A nanobody against a bacterial anti-sigma factor antagonist

The surface this nanobody covers on its target, a bacterial anti-sigma factor antagonist, is made of helices and neighbouring loops, with a mix of hydrophobic, polar and charged side chains. Every structure and binding verdict here comes from computation, not experiment.

Target sequence: MELTHRRLNRVDLIEVIGRVDAASAPQLKQLIESIFADGRYRIVLDLSKLEYISSPGLRVLIEARKKARDWKITDLEGGDVRIANLPPRIKEVFDLTGFSSLFEIYGDTVEAVGSF

Starting nanobody: EVQLVESGGGLVQPGGSLTLSCAASGSPISLYTMAWYRQAPGKKRELVAEINRARETYYMDSVKGRFTISRDNAKNSVYLQMNSLRAEDTAVYYCAAIRFTAGGELTEHWGQGTLVTVSS

A model of the two together, with the target as the first chain:
């Protein structure tokens, strides 16, 4: 698994490359927690190169979403984790697990970043 | 409420094979991602293999090519075929049923475990 991170003006963009499994999920969690530690709460996940995500990986996404959305208490603007470029195979996993209804999903990163 | 009962554990020689079974009741496994975890004495429980509702599979690196997870939704059962067993595979193996609720909470149901011992 590889991660890239771009800090934009109001949004942090993370590209997730390869497989998010039990061994790699902590690395993604650590990156997201570092963004929260810096007082930032608007995250776009670019999943265009995601090959697989396991239950530990899905747990990281759901916990990140909850924490980002709780950020409203400290900033009058809401936080969230939003998804760009969801591959059809990963979308099937999201649909089967109920994840699709939890996240705002956009066709590209420009739309996802602009949604904030 | 889904209930899970593992079977098929036992003593086996290095290089040997075992098939673990997990029989589910109370709810159809078709609603769940199914997984096998293992825990050796003094170690953290670790994900060994997983199979989602679309039958896509995941394996931890040390078992790839040796272990195969499968599910039979009609029999409400999940299996772990373990080949080329090694001493480091010695652990209690747990079956788990995993899904998200409508509110986004992760729910996990666990069996009681079955012991696998790999010893010469």
């Amino acid at each position: 698994m590889e991660l890239t991170h771009r800090r934009l003006n109001r949004v942090d963009l993370i590209e997730v490359i390869g497989r998010v499994d039990a061994a790699s999920a902590p690395q993604l969690k650590q990156l997201i927690e570092s963004i929260f530690a810096d007082g930032r709460y608007r995250i776009v996940l670019d999943l265009s190169k995601l090959e697989y995500i396991s239950s530990p990986g899905l747990r990281v996404l759901i916990e990140a979403r909850k924490k980002a959305r709780d950020w409203k208490i400290t900033d009058l603007e809401g936080g969230d984790v939003r998804i760009a470029n969801l591959p059809p195979r990963i979308k099937e996993v999201f649909d089967l697990t109920g994840f699709s209804s939890l996240f705002e999903i956009y066709g590209d990163t420009v739309e996802a970043v602009g949604s904030f | 409420e889904v209930q899970l009962v593992e079977s098929g554990g036992g003593l086996v020689q290095p290089g040997g094979s075992l098939t673990l079974s997990c029989a589910a009741s109370g709810s159809p496994i078709s609603l769940y991602t199914m997984a096998w975890y293992r825990q050796a004495p003094g170690k953290k429980r670790e994900l060994v293999a997983e199979i989602n509702r679309a039958r896509e599979t995941y394996y931890m690196d040390s078992v790839k090519g040796r272990f195969t997870i499968s599910r039979d939704n009609a029999k409400n059962s999940v299996y772990l075929q373990m080949n080329s067993l090694r001493a480091e595979d010695t652990a209690v193996y747990y079956c788990a049923a995993i899904r998200f609720t409508a509110g986004g909470e992760l729910t996990e149901h666990w069996g009681q475990g079955t012991l696998v011992t790999v010893s010469s």

Residues are numbered sequentially along each chain, not by an antibody scheme. Each candidate is made from, and compared with, the best design so far, called the reference.

What does A54L do in CDR2? The starting design cannot be placed reliably on the target, so the contacts of binder A54 are unknown.

Result: The candidate is predicted to bind better and becomes the reference. The new leucine rests against target L96, which suggests that a larger nonpolar side chain reaches hydrophobic surface that alanine cannot.

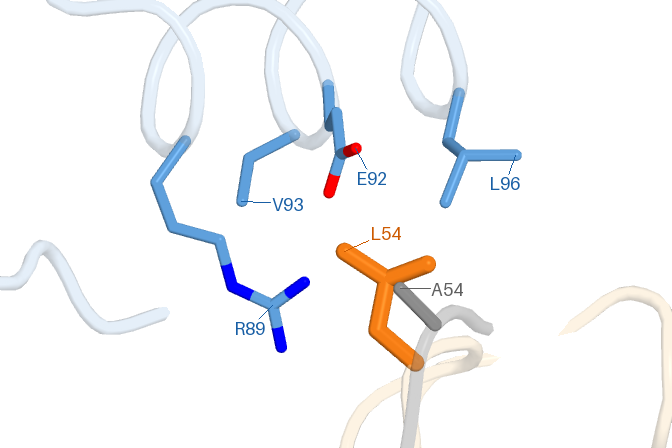
A54L near target R89, E92, V93 and L96, with the old side chain in gray, the new one in orange and target residues in blue. Here and below, any dashes link polar atoms that lie close in one sampled model; the discussion ignores those that don't recur across predictions.

How does I98T fare in CDR3? In the reference, binder I98 lies against target S55.

Result: It ranks far worse, and isoleucine stays. The candidate has no dependable position on the target. Threonine keeps the branched shape but is smaller and polar, so it may leave this spot poorly filled.

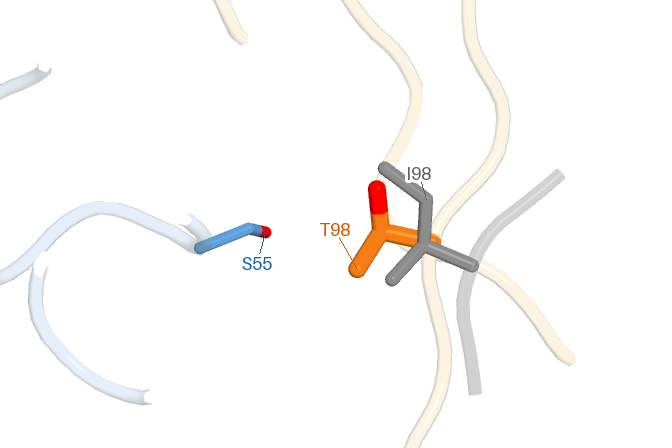
I98T beside target S55.

What happens with Y58V in CDR2? Binder Y58 lies across the target loop residues D21, A22 and Y52.

Result: The change is predicted to impair binding and is dropped. The arrangement of the complex becomes uncertain. Valine is probably too short to span the loops that the broad aromatic ring covers.

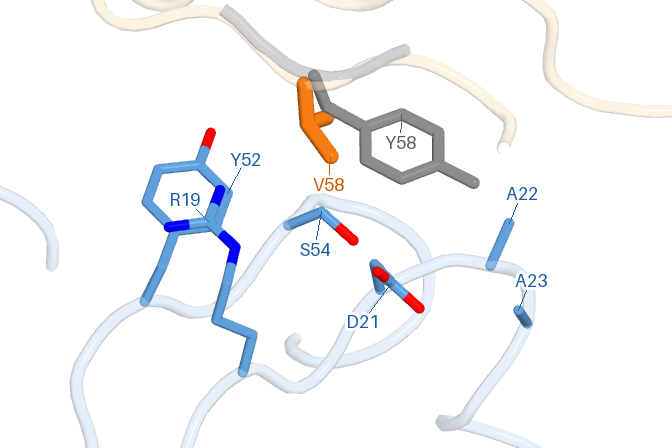
Y58V with target residues including D21, A22 and Y52.

What is the effect of N52P, also in CDR2? Binder N52 only grazes target V93.

Result: This candidate scores far below the reference and cannot be placed with confidence, so asparagine remains. Such a light contact hardly explains the loss. Proline restricts the backbone and lacks an amide hydrogen, so it may distort the loop.

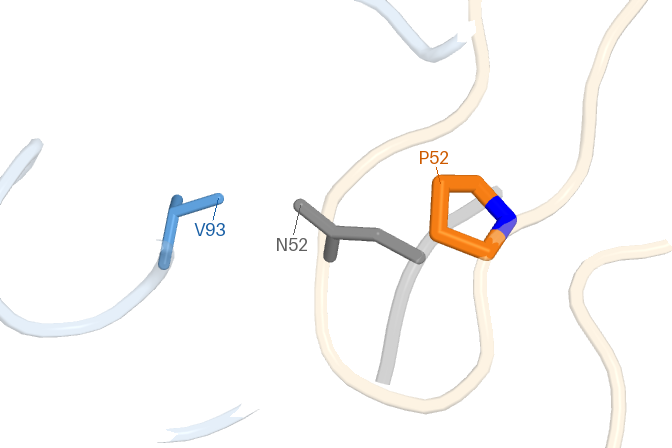
N52P next to target V93.

How do E50L and Y58F behave together in CDR2? Binder E50 sits against target S54 and S55, hydrogen bonding to both the backbone and side chain of S55. Binder Y58 covers target D21, A22 and Y52.

Result: The pair is predicted to bind far worse, and neither change is kept. No reliable binding mode emerges. Leucine cannot supply glutamate's hydrogen bonds and phenylalanine lacks tyrosine's hydroxyl, so either loss could contribute.

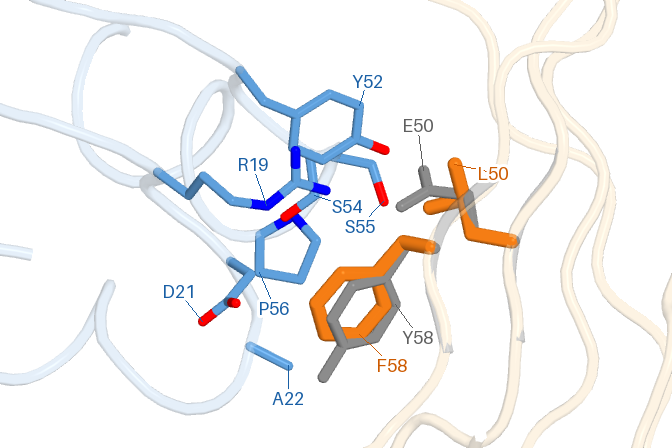
E50L and Y58F laid onto the earlier design's pose, near target D21, A22, Y52, S54 and S55.

What comes of L106V in CDR3? Binder L106 leans on target R59.

Result: The candidate ranks better, and valine joins the reference. It still meets target R59, while binder F100 gains contact with target S55. The shorter side chain may give the rest of CDR3 room to settle.

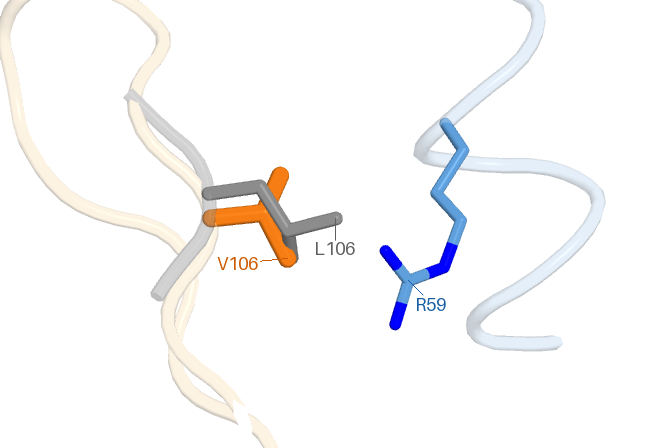
L106V beside target R59.

Where does the CDR2 pair E50S and R53Y rank? Binder E50 holds its contacts with target S54 and S55 and, in this reference, also hydrogen bonds to target Y52. Binder R53 lies along target L96 and hydrogen bonds to its backbone.

Result: It ranks far worse, with no trustworthy placement, and the reference stands. Serine may be too short for glutamate's bonds, and tyrosine may not reproduce arginine's bond to the backbone. The two effects cannot be separated here.

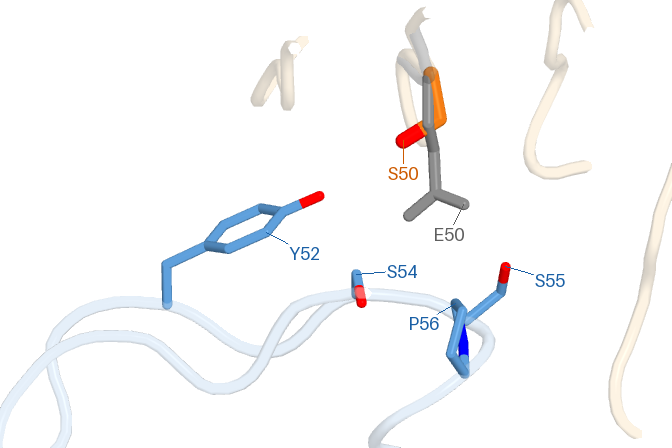
E50S laid onto the earlier design's pose, with target Y52, S54, S55 and P56.

What does I98R do in CDR3? Binder I98 now makes only light contact with target S55 and R59.

Result: Arginine is predicted to impair binding severely and is not adopted. The modelled complex is too uncertain to show its contacts. A long, positive side chain may fit badly in a place suited to a nonpolar one, especially near target R59.

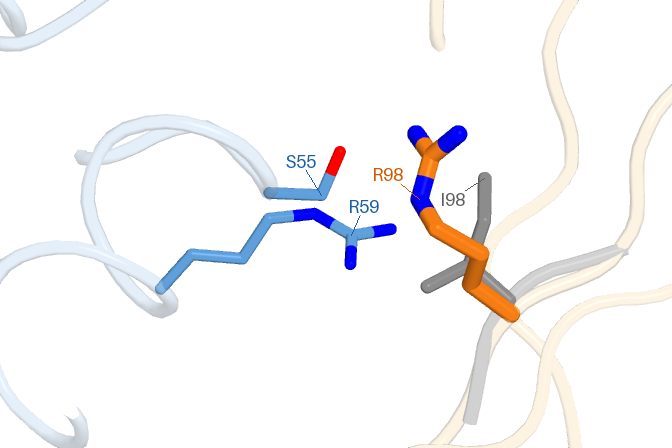
I98R laid onto the earlier design's pose, near target S55 and R59.

And what about I98L? It replaces the same isoleucine, which brushes target S55 and R59.

Result: The candidate scores below the reference, so I98 stays. Leucine grazes only target R59, and a salt bridge between binder E56 and target R89 disappears. Together with threonine and arginine, this suggests that both the shape and the nonpolar character of isoleucine help position the binder.

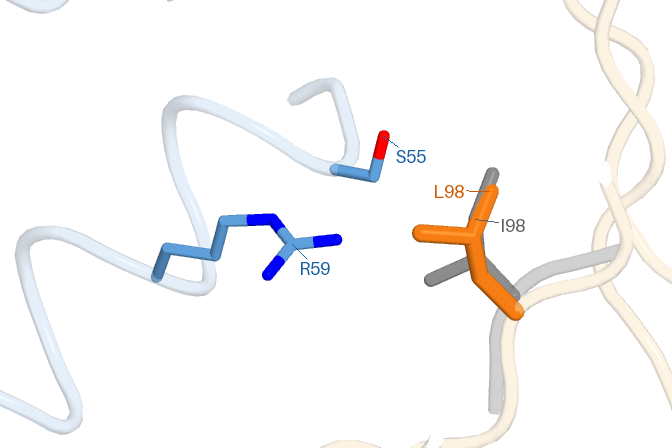
I98L with target S55 and R59.

How do T101Y and E108D fare in CDR3? Binder T101 lightly contacts target T97 and L102, while binder E108 rests against target R59 and forms a salt bridge with it.

Result: Together they are predicted to improve binding, and both carry forward. Binder Y101 just reaches target T97, and binder D108 keeps the salt bridge. The shorter acid may hold that charge pair more neatly, but the contacts do not show which change helps.

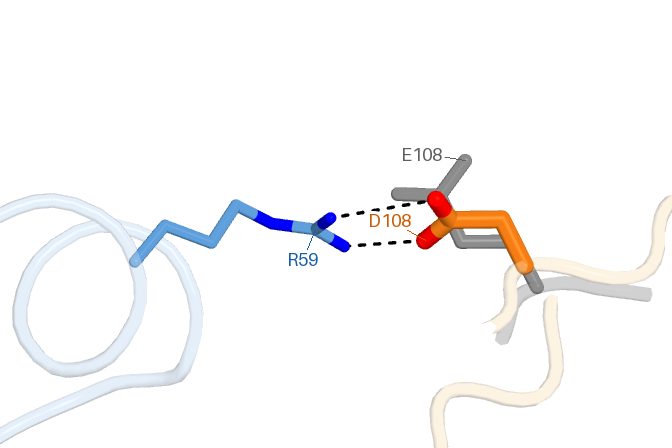
E108D beside target R59.

What follows from L54Q in CDR2? Binder L54 currently sits against target E92, V93 and L96.

Result: Glutamine ranks worse, and leucine is retained. The new side chain touches target E92 and L96 and hydrogen bonds to E92 and the backbone of V93. Those bonds may not repay the cost of taking an amide out of water. Leucine's lead over both alanine and glutamine points to a preference for nonpolar bulk.

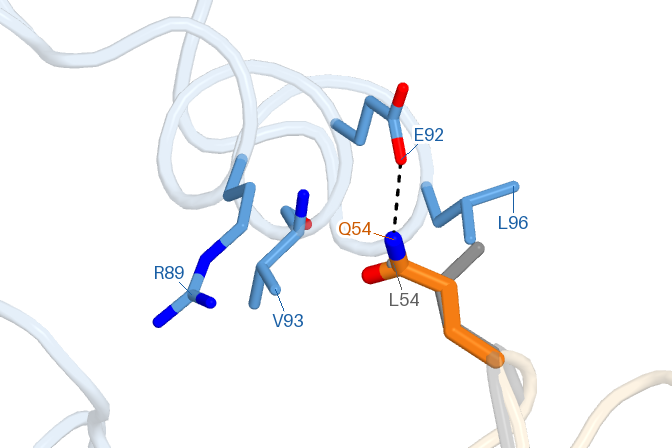
L54Q among target R89, E92, V93 and L96.

What is the effect of E56Q in CDR2? Binder E56 forms a salt bridge with target R89.

Result: The candidate is predicted to bind worse and is set aside. Glutamine only skims target R89 and V93, while binder L54 loses contact with target V93 and binder Y58 with target A22. Since the side chain is nearly the same size, the missing charge is the likely cause.

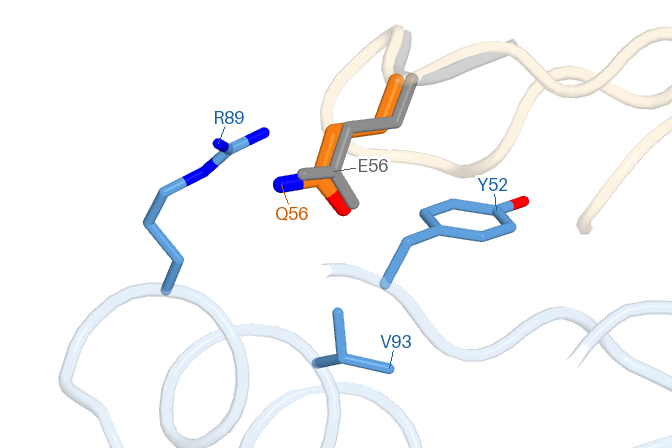
E56Q near target Y52, R89 and V93.

How does T33I fare in CDR1? Binder T33 has no consistent contact with the target.

Result: It scores above the reference and takes its place. Isoleucine reaches target S55, and binder T57 gains a backbone hydrogen bond to target R19, although binder L54 loses touch with target V93. The extra nonpolar bulk probably fills a gap at the interface.

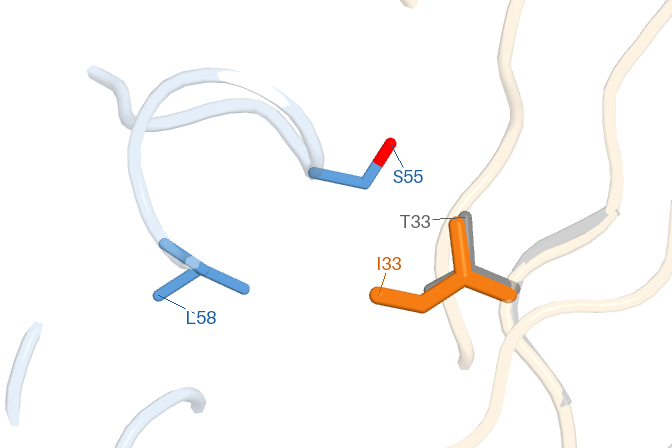
T33I with target S55 and L58.

What happens with L31R, also in CDR1? Binder L31 makes no lasting contact with the target.

Result: The two designs rank about the same, and the reference keeps leucine. Arginine finds no steady partner either, so this position probably lies outside the interface.

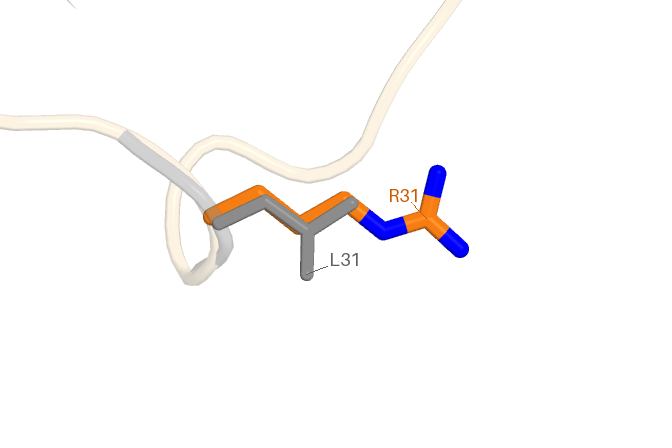
L31R, with no target residue close enough to be drawn.

What do T57I in CDR2 and G103T in CDR3 do together? Binder T57 has a backbone hydrogen bond to target R19, and binder G103 brushes target L102.

Result: This candidate is predicted to bind better and becomes the reference. Binder I57 lightly touches target R19 and Y52, binder T103 still brushes target L102, and binder E50 loses its hydrogen bond to target Y52. These contacts do not explain the gain, and neither change can be credited alone.

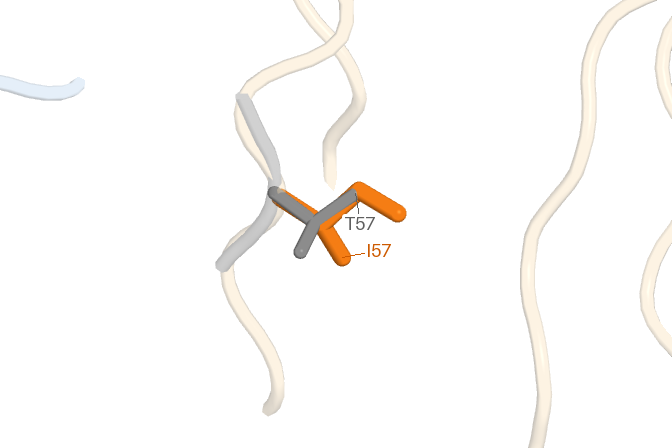
T57I, with no target residue near enough to be shown.

Where does E50Y rank? Binder E50, in CDR2, lies against target S54 and S55 and hydrogen bonds to the side chain and backbone of S55.

Result: It falls far below the reference, with no reliable placement, so glutamate stays. Unlike the pairs containing E50L and E50S, this candidate isolates the position. All three results fit the idea that target S55 needs a carboxylate within hydrogen-bonding reach.

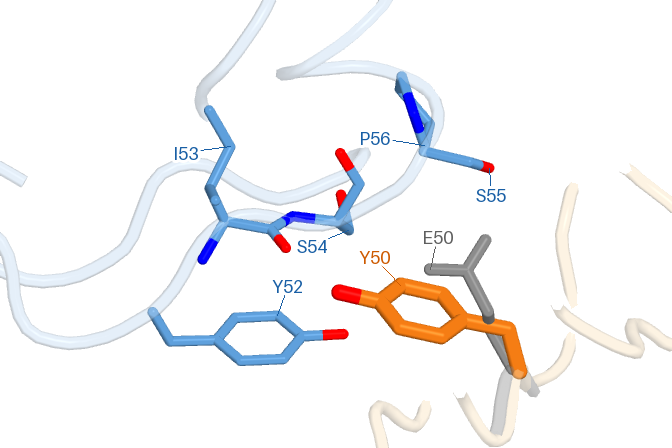
E50Y laid onto the earlier design's pose, beside target Y52, I53, S54, S55 and P56.

What comes of F100M with D108S in CDR3? Binder F100 nestles among target S55, L58, R59, T97 and F99, and binder D108 forms a salt bridge with target R59.

Result: The pair is predicted to impair binding greatly and is discarded. The binder's position becomes uncertain. Methionine lacks the flat ring and serine lacks the charge, so poorer packing, a lost salt bridge or both could be responsible.

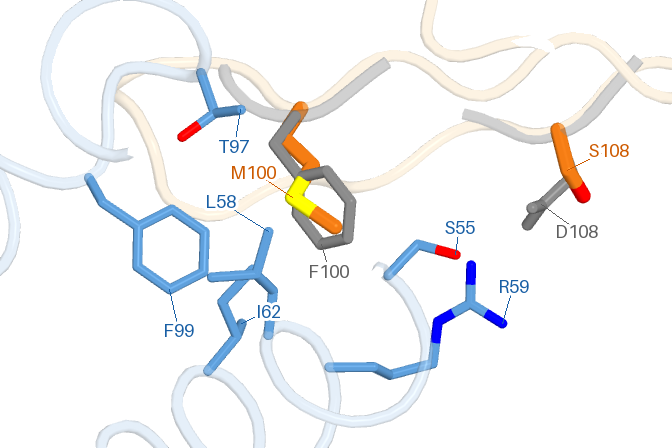
F100M and D108S with target S55, L58, R59, I62, T97 and F99.

How does F100L fare with V106Y? Binder F100 occupies the same site, while binder V106 just reaches target R59 and I62.

Result: The candidate ranks far worse, leaving the reference unchanged. Binder L100 contacts target L58, I62, T97 and F99 but not S55 or R59, and binder Y106 presses on target R59 and I62. Elsewhere, binder E56 parts from target Y52, binder Y58 parts from target A22, and binder G104 loses its backbone hydrogen bond to target K66. A smaller side chain at 100, a bulkier one at 106 or both may shift the binder.

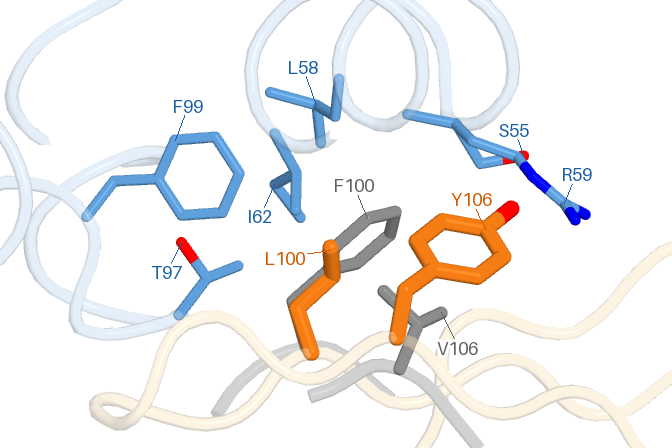
F100L and V106Y among target S55, L58, R59, I62, T97 and F99.

What does G104Y do in CDR3? The backbone of binder G104 hydrogen bonds to target K66.

Result: The candidate scores below the reference, and glycine stays. Tyrosine lies against target I62 and K66 without that backbone bond, while binder E50 regains its hydrogen bond to target Y52. Glycine may allow a loop shape that is worth more than the added contacts.

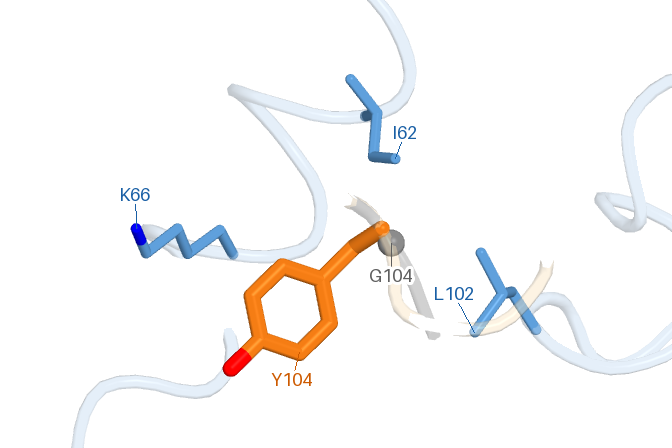
G104Y near target I62, K66 and L102.

The best design overall carries T33I, A54L, T57I, T101Y, G103T, L106V and E108D. It ranks far better than the start, and its interface is predicted with confidence.

Final nanobody: EVQLVESGGGLVQPGGSLTLSCAASGSPISLYIMAWYRQAPGKKRELVAEINRLREIYYMDSVKGRFTISRDNAKNSVYLQMNSLRAEDTAVYYCAAIRFYATGEVTDHWGQGTLVTVSS

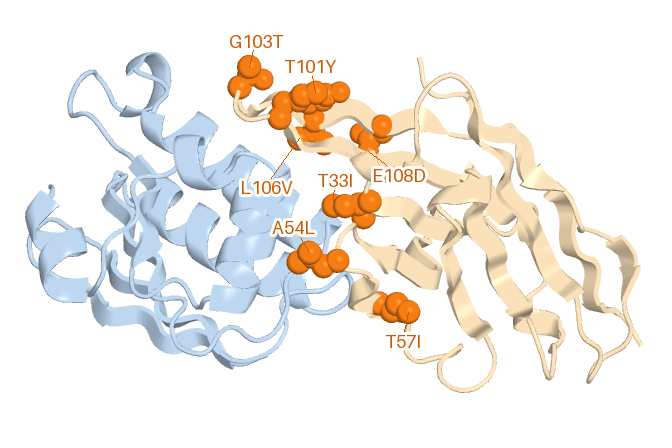
The whole final complex, with the target in pale blue, the binder in pale orange and the side chains that differ from the start as orange spheres.

What does this target want from a binder? In CDR2, the predictions favor glutamate at 50 to hydrogen bond with target S55, leucine at 54 against target L96, an acid at 56 to pair with target R89, and tyrosine at 58 across target D21, A22 and Y52. They also favor isoleucine at binder positions 33 and 98, near target S55.

In CDR3, the preferred design sets F100 against target L58, F99 and their neighbours, and pairs binder D108 with target R59. Both positions, like binder R53 on the backbone of target L96, are changed only in pairs, so their individual weight is less certain. Glycine is favored at 104, where the backbone bonds to target K66, and compact valine at 106. Binder A102 meets target G98 and framework L47 meets target A22 and P56, though neither is varied.

The predictions argue against removing the interface acids, shrinking the aromatics at binder positions 58 and 100, replacing I98, or introducing proline at 52, glutamine at 54 or tyrosine at 104. They favor side chains that match the local shape and charge over ones that merely add contacts.